Mutations in a minibinder against molybdopterin synthase catalytic subunit

A tryptophan on a β-strand marks the binding site on the molybdopterin synthase catalytic subunit of Luteibacter anthropi. A tyrosine and a phenylalanine accompany it, and loops and helices complete the surface. The starting design is a 93-residue minibinder that meets this site with its second and third helices. All structures and binding outcomes here are computed predictions, and none comes from an assay.

Target sequence: MMEVLFHTPLAVEPMLELHAHPECGGLALFVGTVRDHHEGRQVWRLRYTAYEPVAARVIREVEATTKERFGVPYVRIAHRLGDLIIGDVAIVCVVRAPHRAEAFEACRYAVDAVKHGAPIWKEEFYADGSSAFVEGCCIRDDGHDVPHVSPRHPKHTSHG

Starting binder sequence: EEKEIKRFVKFSKKELKNLAKDGGFSEEEVEEYEEIFDVFVEFARKFAKKAAEDSDDGGDSKSKKKFRKQVRSFLKKFLRTVRFKVDLRRQRQ

In silico complex, binder last:
Amino acid sequence: MMEVLFHTPLAVEPMLELHAHPECGGLALFVGTVRDHHEGRQVWRLRYTAYEPVAARVIREVEATTKERFGVPYVRIAHRLGDLIIGDVAIVCVVRAPHRAEAFEACRYAVDAVKHGAPIWKEEFYADGSSAFVEGCCIRDDGHDVPHVSPRHPKHTSHG
Amino acid sequence: EEKEIKRFVKFSKKELKNLAKDGGFSEEEVEEYEEIFDVFVEFARKFAKKAAEDSDDGGDSKSKKKFRKQVRSFLKKFLRTVRFKVDLRRQRQ
């Protein structure tokens, strides 16, 4: 049974299994890292908290569903918990597939599914010493207005 | 304050049952999620208390508001997880 939640830094290279999938020519990798700002506020660090029994179950179900839905032989997702600083890796998703098209599609689906369904919370700590729990919103720019920092008016309840 | 949290917890548990039943979960599955939810409420209270203490100990009003907001956030996400599990079941069709 593979671990999917880690309280220590994520190691990307072992997850790739480069030499274990000779029939696969497609490898898709998503690495989510901690940014130095969110919605105009300067973020100094963040903390991921999870209800681990359910979060682990959901992530494993996403791995299995993604393999079935896209017909790919390997899907691996790891999420970091605890305190992270700028540039730290928060989430990794690896897909191995015969060709690149299904690799990318499966990877996108799996990451979106985990962010939507897993009970993992992100707390952002800002330069002014305040903090806020934020939702993992996927729409931020171009297809939407960037919310200003202060007006307490994000698209949902949280603004950060 | 504590009364508001207890009311929200009760409401959320009712919503969990409705979501699970409407989503085709068996009675055993609904019972399992209800038990998990009860344990999760204690998790949510514990972490919300720590978060309120860590970030701002200034005013009682600000600390209590942050605590309530965080408990609600934890419970809303748990309900989202249940809804997500319903969606996954639907995809198996």
């Amino acid at each position: 049974m593979m671990e999917v939640l880690f309280h220590t830094p994520l190691a990307v290279e072992p997850m790739l299994e480069l030499h274990a999938h000779p029939e696969c020519g497609g490898l898709a990798l998503f690495v989510g890292t901690v940014r130095d700002h969110h919605e105009g506020r300067q973020v100094w660090r963040l903390r991921y908290t999870a209800y681990e029994p359910v979060a682990a179950r959901v992530i494993r179900e996403v791995e299995a569903t993604t393999k079935e839905r896209f017909g790919v032989p390997y899907v691996r997702i790891a999420h970091r918990l605890g305190d992270l600083i700028i540039g730290d890796v928060a989430i990794v998703c690896v897909v191995r597939a015969p060709h690149r098209a299904e690799a990318f599609e499966a990877c996108r689906y799996a990451v979106d599914a985990v962010k939507h369904g897993a009970p993992i919370w992100k707390e952002e700590f800002y330069a002014d010493g305040s903090s806020a729990f934020v939702e993992g919103c996927c729409i931020r720019d171009d297809g939407h207005d960037v919310p200003h920092v202060s007006p307490r008016h994000p698209k949902h309840t949280s603004h950060g | 304050e504590e009364k508001e949290i207890k009311r929200f917890v009760k409401f959320s548990k009712k919503e969990l049952k409705n979501l699970a039943k409407d989503g085709g979960f068996s009675e055993e599955e609904v019972e399992e999620y209800e038990e998990i939810f009860d344990v999760f409420v204690e998790f949510a209270r514990k972490f919300a208390k720590k978060a309120a203490e860590d970030s701002d100990d200034g005013g009682d009003s600000k600390s209590k508001k942050k605590f309530r907001k965080q408990v609600r956030s934890f419970l809303k996400k748990f309900l989202r997880t249940v809804r997500f599990k319903v969606d996954l079941r639907r995809q198996r069709q």

Mutations always refer to the binder. Each variant is built on and compared with the baseline, the best design up to that point.

The first variant is Thr81Ala, in helix 3. The threonine hydrogen-bonds to the backbone of target Gly117 and rests against target Pro119. The binder bearing alanine is predicted to bind less well than the baseline, which is retained. The variant cannot be placed reliably on the target, so its contacts are unknown. Alanine has no hydroxyl, and losing the bond to the loop is a plausible cause.

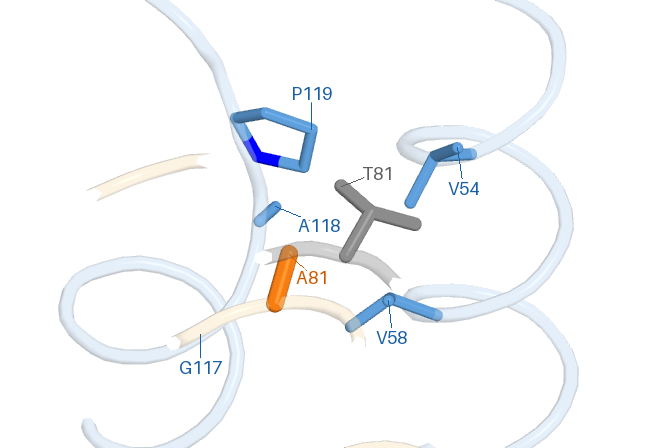
Thr81Ala near target Gly117, Ala118 and Pro119, with the old side chain in gray, the new one in orange and target residues in blue. Throughout, dashed lines are the polar contacts of just the one model drawn; only those that persist from model to model count as bonds in the text.

Val39Asp replaces a helix 2 valine that lies against target Tyr51. This variant outperforms the baseline in predicted binding and takes its place. The aspartate only grazes Tyr51. Elsewhere, binder Phe47 gains contact with target Phe133 and binder Lys85 with target Val58, while several other contacts lapse. The local contacts do not explain the gain.

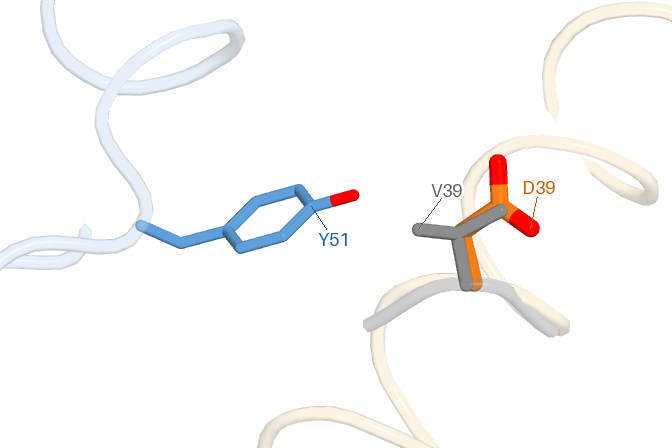
Val39Asp beside target Tyr51.

Leu88Gln alters a helix 3 leucine that sits against target Thr65. Following this mutation, predicted binding is weaker, and the baseline stands. The glutamine makes only slight contact with target Glu61, Thr65 and Tyr109, the binder moves, and its Phe84 loses target His116. A polar amide probably substitutes poorly for the branched hydrocarbon against this target helix.

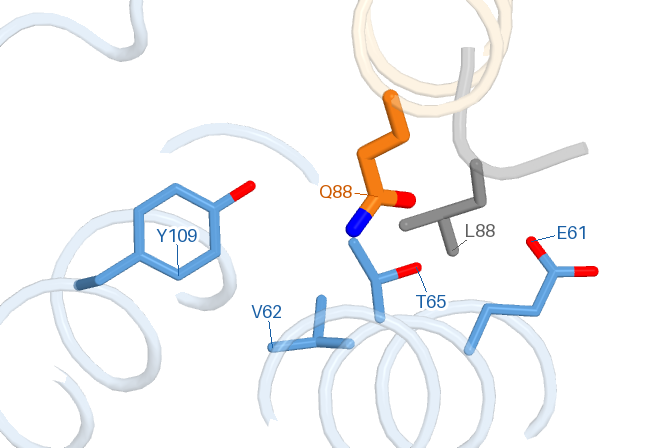
Leu88Gln with target Glu61, Val62, Thr65 and Tyr109.

Arg80Tyr + Arg92Ser replaces two arginines in helix 3. In the baseline, Arg80 brushes target His116 and Asp141, and Arg92 forms a salt bridge with target Glu68. The computed effect on binding is unfavorable, and the pair is dropped. Tyr80 lies against target His116, Gly117 and Cys138, but Ser92 hardly reaches the target. The binder repositions, bringing its Asp54 near the like-charged target Glu123 and separating its Phe84 from target His116. Either mutation could be responsible.

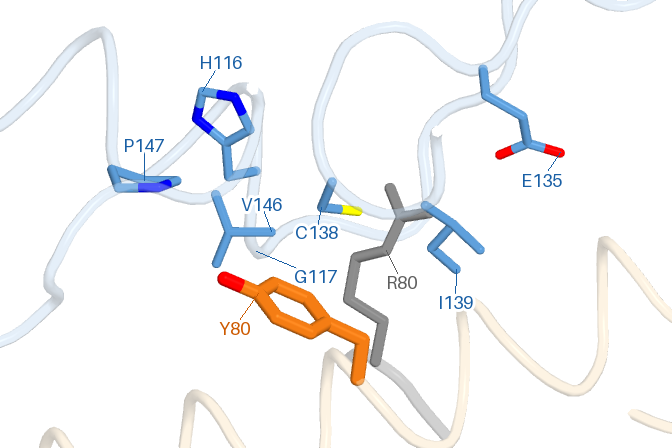
Arg80Tyr near target His116, Gly117, Glu135 and Cys138.

Phe47Ile + Arg92Ile changes the helix 2 phenylalanine that contacts target Thr49 and Phe133, along with the arginine paired with target Glu68. The binder bearing both isoleucines is predicted to bind far better and becomes the baseline. Ile47 keeps both partners, whereas Ile92 gives up the salt bridge and only skims target Thr65. Binder Phe43 gains contact with target Ala50, and binder Arg80 bonds to the backbone of target His116. A smaller side chain at 47 may let helix 2 seat better, but this variant does not separate the two effects.

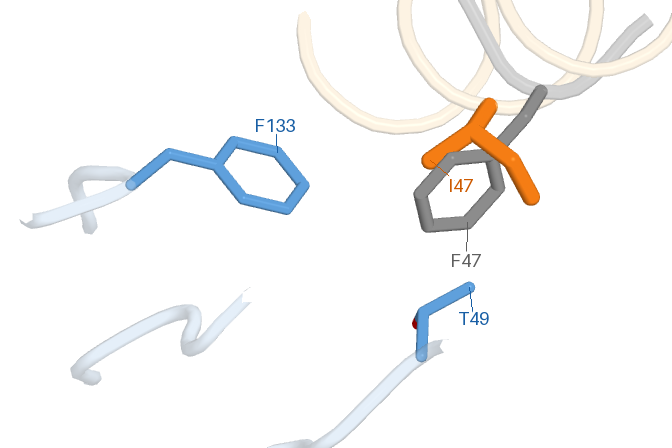
Phe47Ile with target Thr49 and Phe133.

Ile36Gln changes a helix 2 residue in light contact with target Tyr51, Val54 and Arg57. The variant underperforms the baseline in predicted binding and is set aside. Glutamine touches the same residues just as lightly. Binder Arg80 loses its bond to the target backbone, but binder Phe78 and Gln91 gain contacts, so the interface offers no clear explanation.

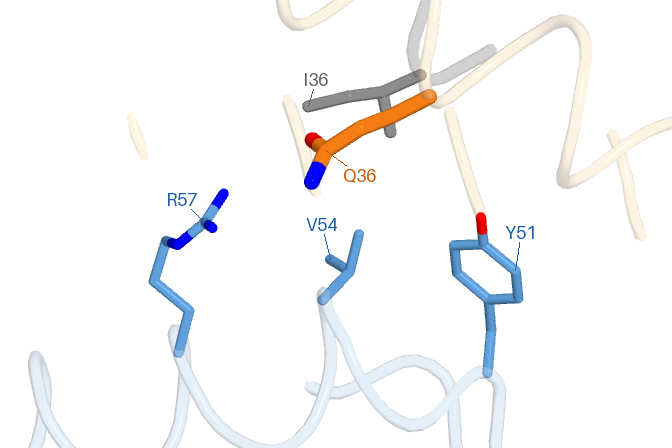
Ile36Gln near target Tyr51, Val54 and Arg57.

Lys77Arg replaces a helix 3 lysine that lies along target Trp121 and hydrogen-bonds to the backbone of target Ile120. After this mutation the binder is predicted to bind about as strongly as before, and lysine stays. Arginine keeps the tryptophan contact and bonds to the backbone of target Ala118 instead. Both residues offer a long stem to the ring and a positive tip to backbone carbonyls, which likely makes them interchangeable.

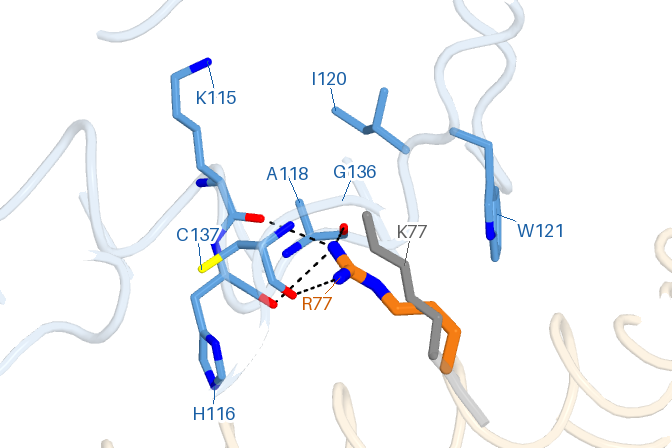
Lys77Arg among target Lys115, His116, Ala118, Ile120 and Trp121.

Ala51Lys lengthens a helix 2 side chain that touches target Phe133. The predicted effect on binding is about neutral, so it is not adopted. Lysine retains that contact and hydrogen-bonds to the backbone and side chain of target Ser131, while binder Ile47 loses target Thr49. The new bonds may be too exposed to water to add much, or may be offset by the lost contact.

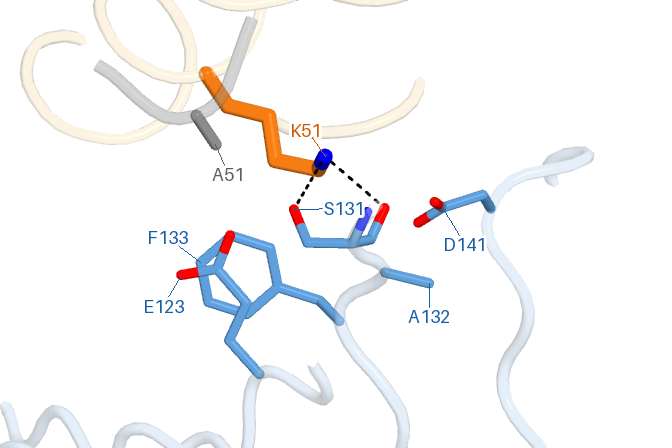
Ala51Lys near target Glu123, Ser131 and Phe133.

Gln70Thr + Ser73Ile + Arg80Gln + Phe84Val reworks helix 3. Gln70 contacts target Phe133, and Ser73 grazes target Glu135. Arg80 lies against target His116, bonds to its backbone and forms a salt bridge with target Glu135. Phe84 spans target Val58, Val62, Ala113, His116 and Gly117. The binder bearing all four mutations is predicted to bind better and becomes the baseline.

On the target, Thr70 keeps Phe133, Ile73 meets Phe133 and Glu135, Gln80 moves to Cys138, and Val84 retains only His116 and Gly117. Binder Lys66 now hydrogen-bonds to target Ser131, and binder Lys77 trades the backbone of target Ile120 for that of Lys115. Added nonpolar contact with Phe133 may help, although no single mutation can be credited. Evidently this combination needs neither the large ring at 84 nor the salt bridge at 80.

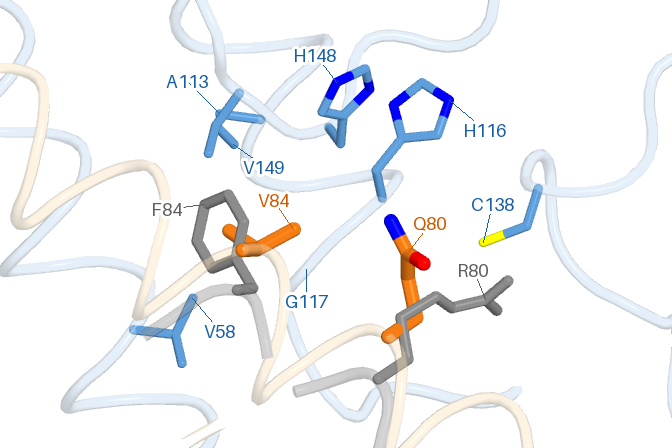
Phe84Val and Arg80Gln near target Val58, Ala113, His116, Gly117 and Cys138.

Ile47Met replaces the isoleucine that contacts target Thr49 and Phe133. The variant roughly matches the baseline in predicted binding, and isoleucine is kept. Methionine holds Thr49 but loses Phe133, suggesting that a medium-sized nonpolar residue suffices here without reaching both.

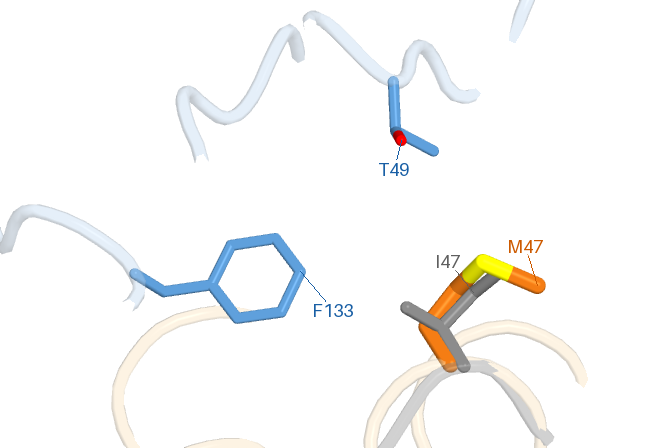
Ile47Met with target Thr49 and Phe133.

Asp54Glu + Asp87Met changes two aspartates, in helices 2 and 3, that have no persistent contact with the target. Following these mutations, predicted binding is about as strong as before, and neither is carried forward. Glu54 forms a salt bridge with target Arg47 but also approaches the negative target Glu123, so attraction and repulsion may cancel. Met87 meets target Val149, near the end of the chain, with no evident net benefit.

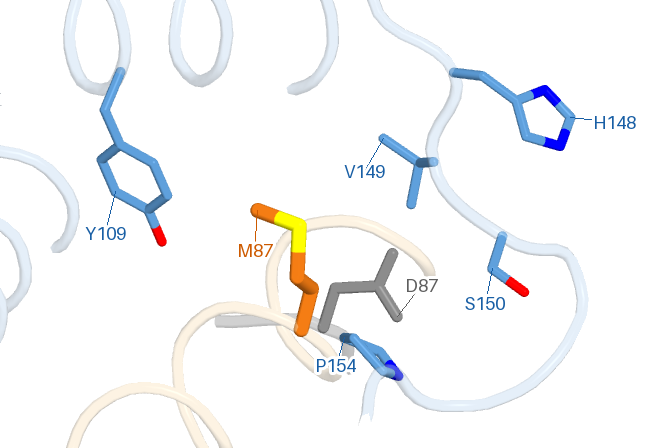
Asp87Met near target Tyr109, His148 and Val149.

Ile92Arg restores the original residue where isoleucine now rests against target Thr65 and Glu68. The computed effect on binding is essentially nil, and the baseline is unchanged. Arginine recovers the salt bridge with Glu68 and loses Thr65, apparently an even trade. This hints that Phe47Ile drove the earlier large gain, although the binder has since changed at other positions.

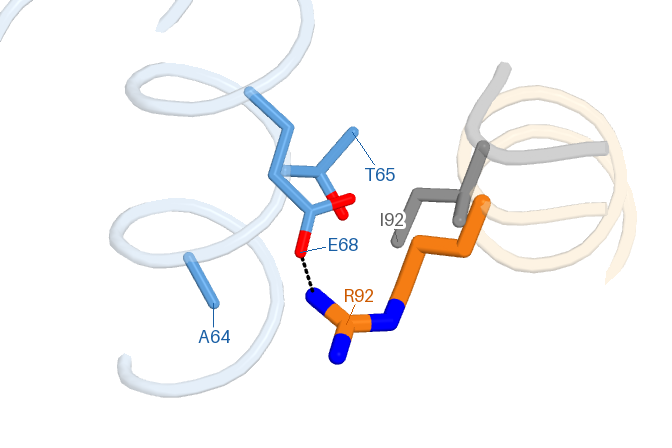
Ile92Arg near target Ala64, Thr65 and Glu68.

Phe40Tyr + Phe43Ala + Ile73Val + Leu88Asp alters nonpolar residues on both helices. On the target, Phe40 contacts Tyr51 and Trp121; Phe43 covers Thr49, Ala50 and Tyr51; Ile73 meets Phe133 and Glu135; and Leu88 lies against Glu61, Val62 and Thr65. The binder bearing this set is predicted to bind far worse than the baseline and is discarded.

The binder settles in a different position. Tyr40 adds a hydrogen bond to target Trp121, and Asp88 bonds with target Arg69 and Tyr109. However, Ala43 keeps only target Tyr51, Val73 loses target Phe133, and binder Lys77 leaves target His116 and Trp121. The new polar bonds probably cannot replace the lost packing, though the loss cannot be assigned to one mutation.

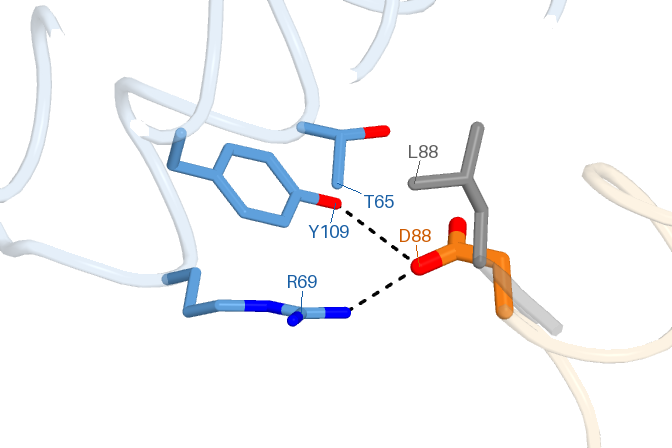
Leu88Asp near target Thr65, Arg69 and Tyr109, with the old binder superimposed on the new pose.

Asn18Arg changes a helix 1 residue that makes no lasting contact with the target. The variant is about level with the baseline in predicted binding and is not kept. Arginine also stays clear of the target, which likely explains the indifference.

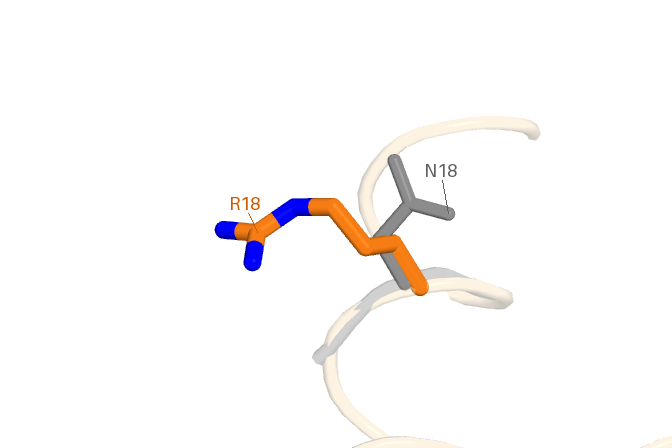
Asn18Arg, with no target residue close enough to be drawn.

Lys77Glu reverses the charge of the lysine, which in this baseline lies along target Trp121 and bonds to the backbone of target Lys115 and His116. After this mutation, predicted binding is far weaker, and lysine is retained. Glutamate still touches Trp121 but bonds to the backbone of target Gly136 instead, and the binder is displaced. A carboxylate cannot donate hydrogen bonds to carbonyls as lysine and arginine do, which probably accounts for the loss.

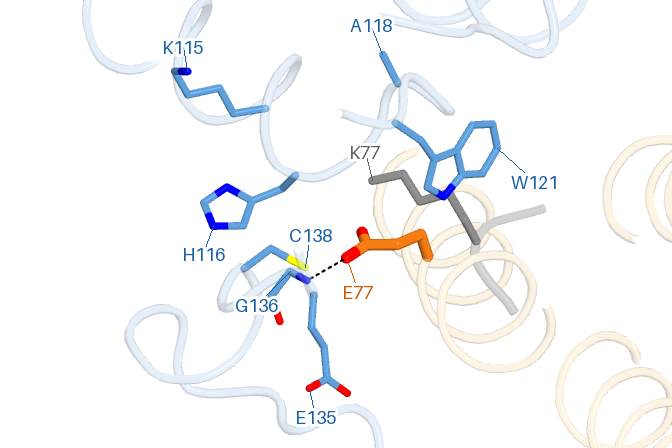
Lys77Glu with target Lys115, His116, Trp121, Glu135 and Gly136.

Phe74Val + Arg83Phe + Lys85Arg + Gln91Glu falls entirely within helix 3. Phe74 contacts target Trp121 and Phe133, and Arg83 brushes target His148. Lys85 touches target Val58 and pairs with target Glu61, close to the like-charged Arg57. Gln91 meets target Thr65 and hydrogen-bonds to target Arg69. The predicted effect on binding is strongly unfavorable, and the baseline stands.

Val74 loses target Phe133, while Phe83 reaches target His148, Ser158 and His159. Arg85 keeps the lysine's contacts, and Glu91 forms a salt bridge with target Arg69. Binder Lys77 also loses its bond to target His116, and binder Phe78 leaves target Val54. Removing the ring between two target aromatics is a plausible cause, but it is not tested alone.

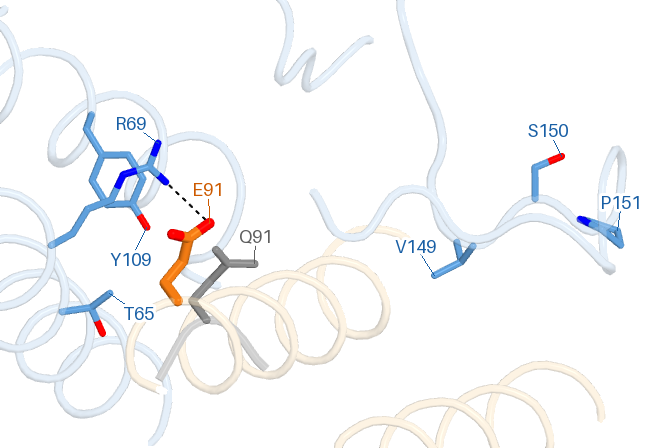
Gln91Glu near target Thr65, Arg69 and Tyr109.

Lys77Arg + Gln80Asn changes the lysine bonded to the backbone of target Lys115 and His116, together with the glutamine touching target Cys138. The binder bearing this pair is predicted to bind about as well as the baseline, which remains in place. Arg77 keeps target Trp121 and bonds to the backbone of target Lys115 and Ala118, while Asn80 only skims target His116 and Gly117. Arginine again appears to serve in place of lysine, and the Cys138 contact seems dispensable.

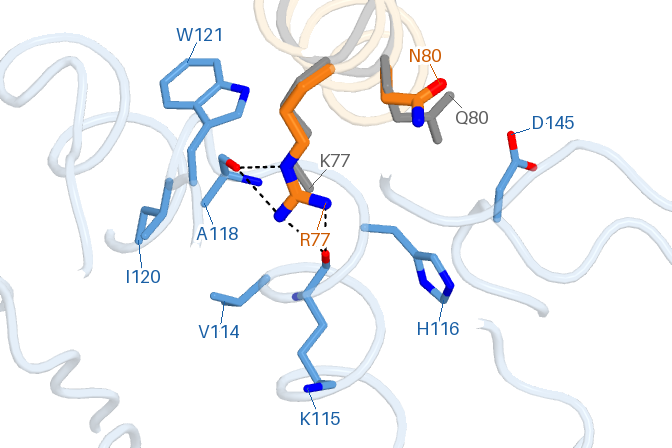
Lys77Arg and Gln80Asn near target Lys115, His116, Ala118 and Trp121.

Tyr33Phe + Phe43Met + Val84Glu + Leu88Val involves both helices. On the target, Tyr33 grazes Arg57; Phe43 covers Thr49, Ala50 and Tyr51; Val84 contacts His116 and Gly117; and Leu88 meets Glu61, Val62 and Thr65. The variant falls below the baseline in predicted binding and is dropped. Phe33 has no consistent partner, Met43 keeps only target Tyr51, Glu84 preserves the valine's contacts, and Val88 scarcely reaches target Thr65. Binder Phe78, Lys85 and Ile92 also lose contacts with the target helix. Thinner packing at 43 and 88 may contribute, as may the added charge at 84.

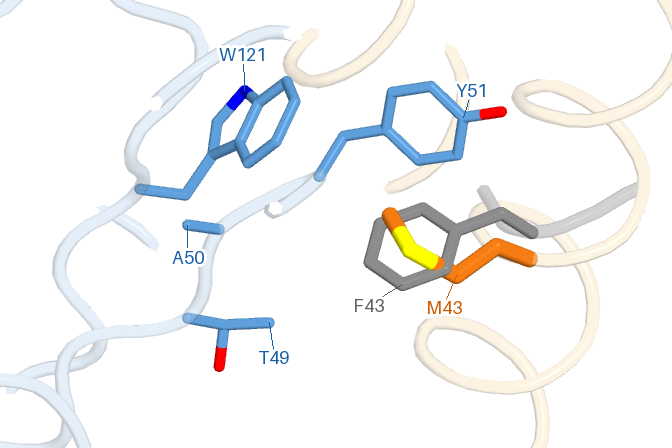
Phe43Met with target Thr49, Ala50, Tyr51 and Trp121.

The best design overall carries Val39Asp + Phe47Ile + Gln70Thr + Ser73Ile + Arg80Gln + Phe84Val + Arg92Ile. It is predicted to bind far better than the starting design, and its interface is modelled with confidence.

Final binder sequence: EEKEIKRFVKFSKKELKNLAKDGGFSEEEVEEYEEIFDDFVEFARKIAKKAAEDSDDGGDSKSKKKFRKTVRIFLKKFLQTVRVKVDLRRQIQ

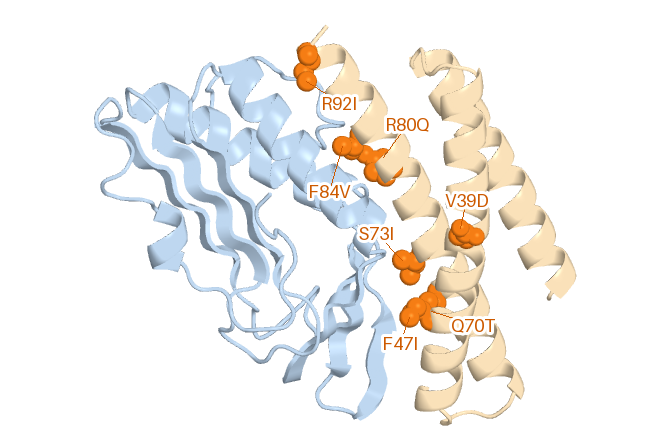
The final complex, with the target in pale blue, the binder in pale orange and side chains that differ from the start as orange spheres.

The predictions favor a binder that covers target Tyr51, Trp121 and Phe133 with nonpolar side chains. Phenylalanines at binder positions 40, 43 and 74 supply much of this cover, with isoleucine or methionine at 47 and isoleucine at 73, although the evidence for these choices comes mostly from combined mutations. Along the target backbone from Lys115 to Ala118, the predictions favor hydrogen-bond donors from the binder: lysine or arginine at 77 and threonine at 81. Against the target helix around Thr65, leucine is preferred at binder position 88, while 92 accepts isoleucine or arginine. Aspartate at 39 and isoleucine at 36 are also favored, for reasons the contacts leave open.

The changes to avoid, by these predictions, are a negative charge at 77, alanine at 81, a polar residue at 88 and combinations that shrink the phenylalanines at 43 or 74. Extra salt bridges and hydrogen bonds at the rim bring no computed gain in these variants, and they do not appear to compensate for lost central packing.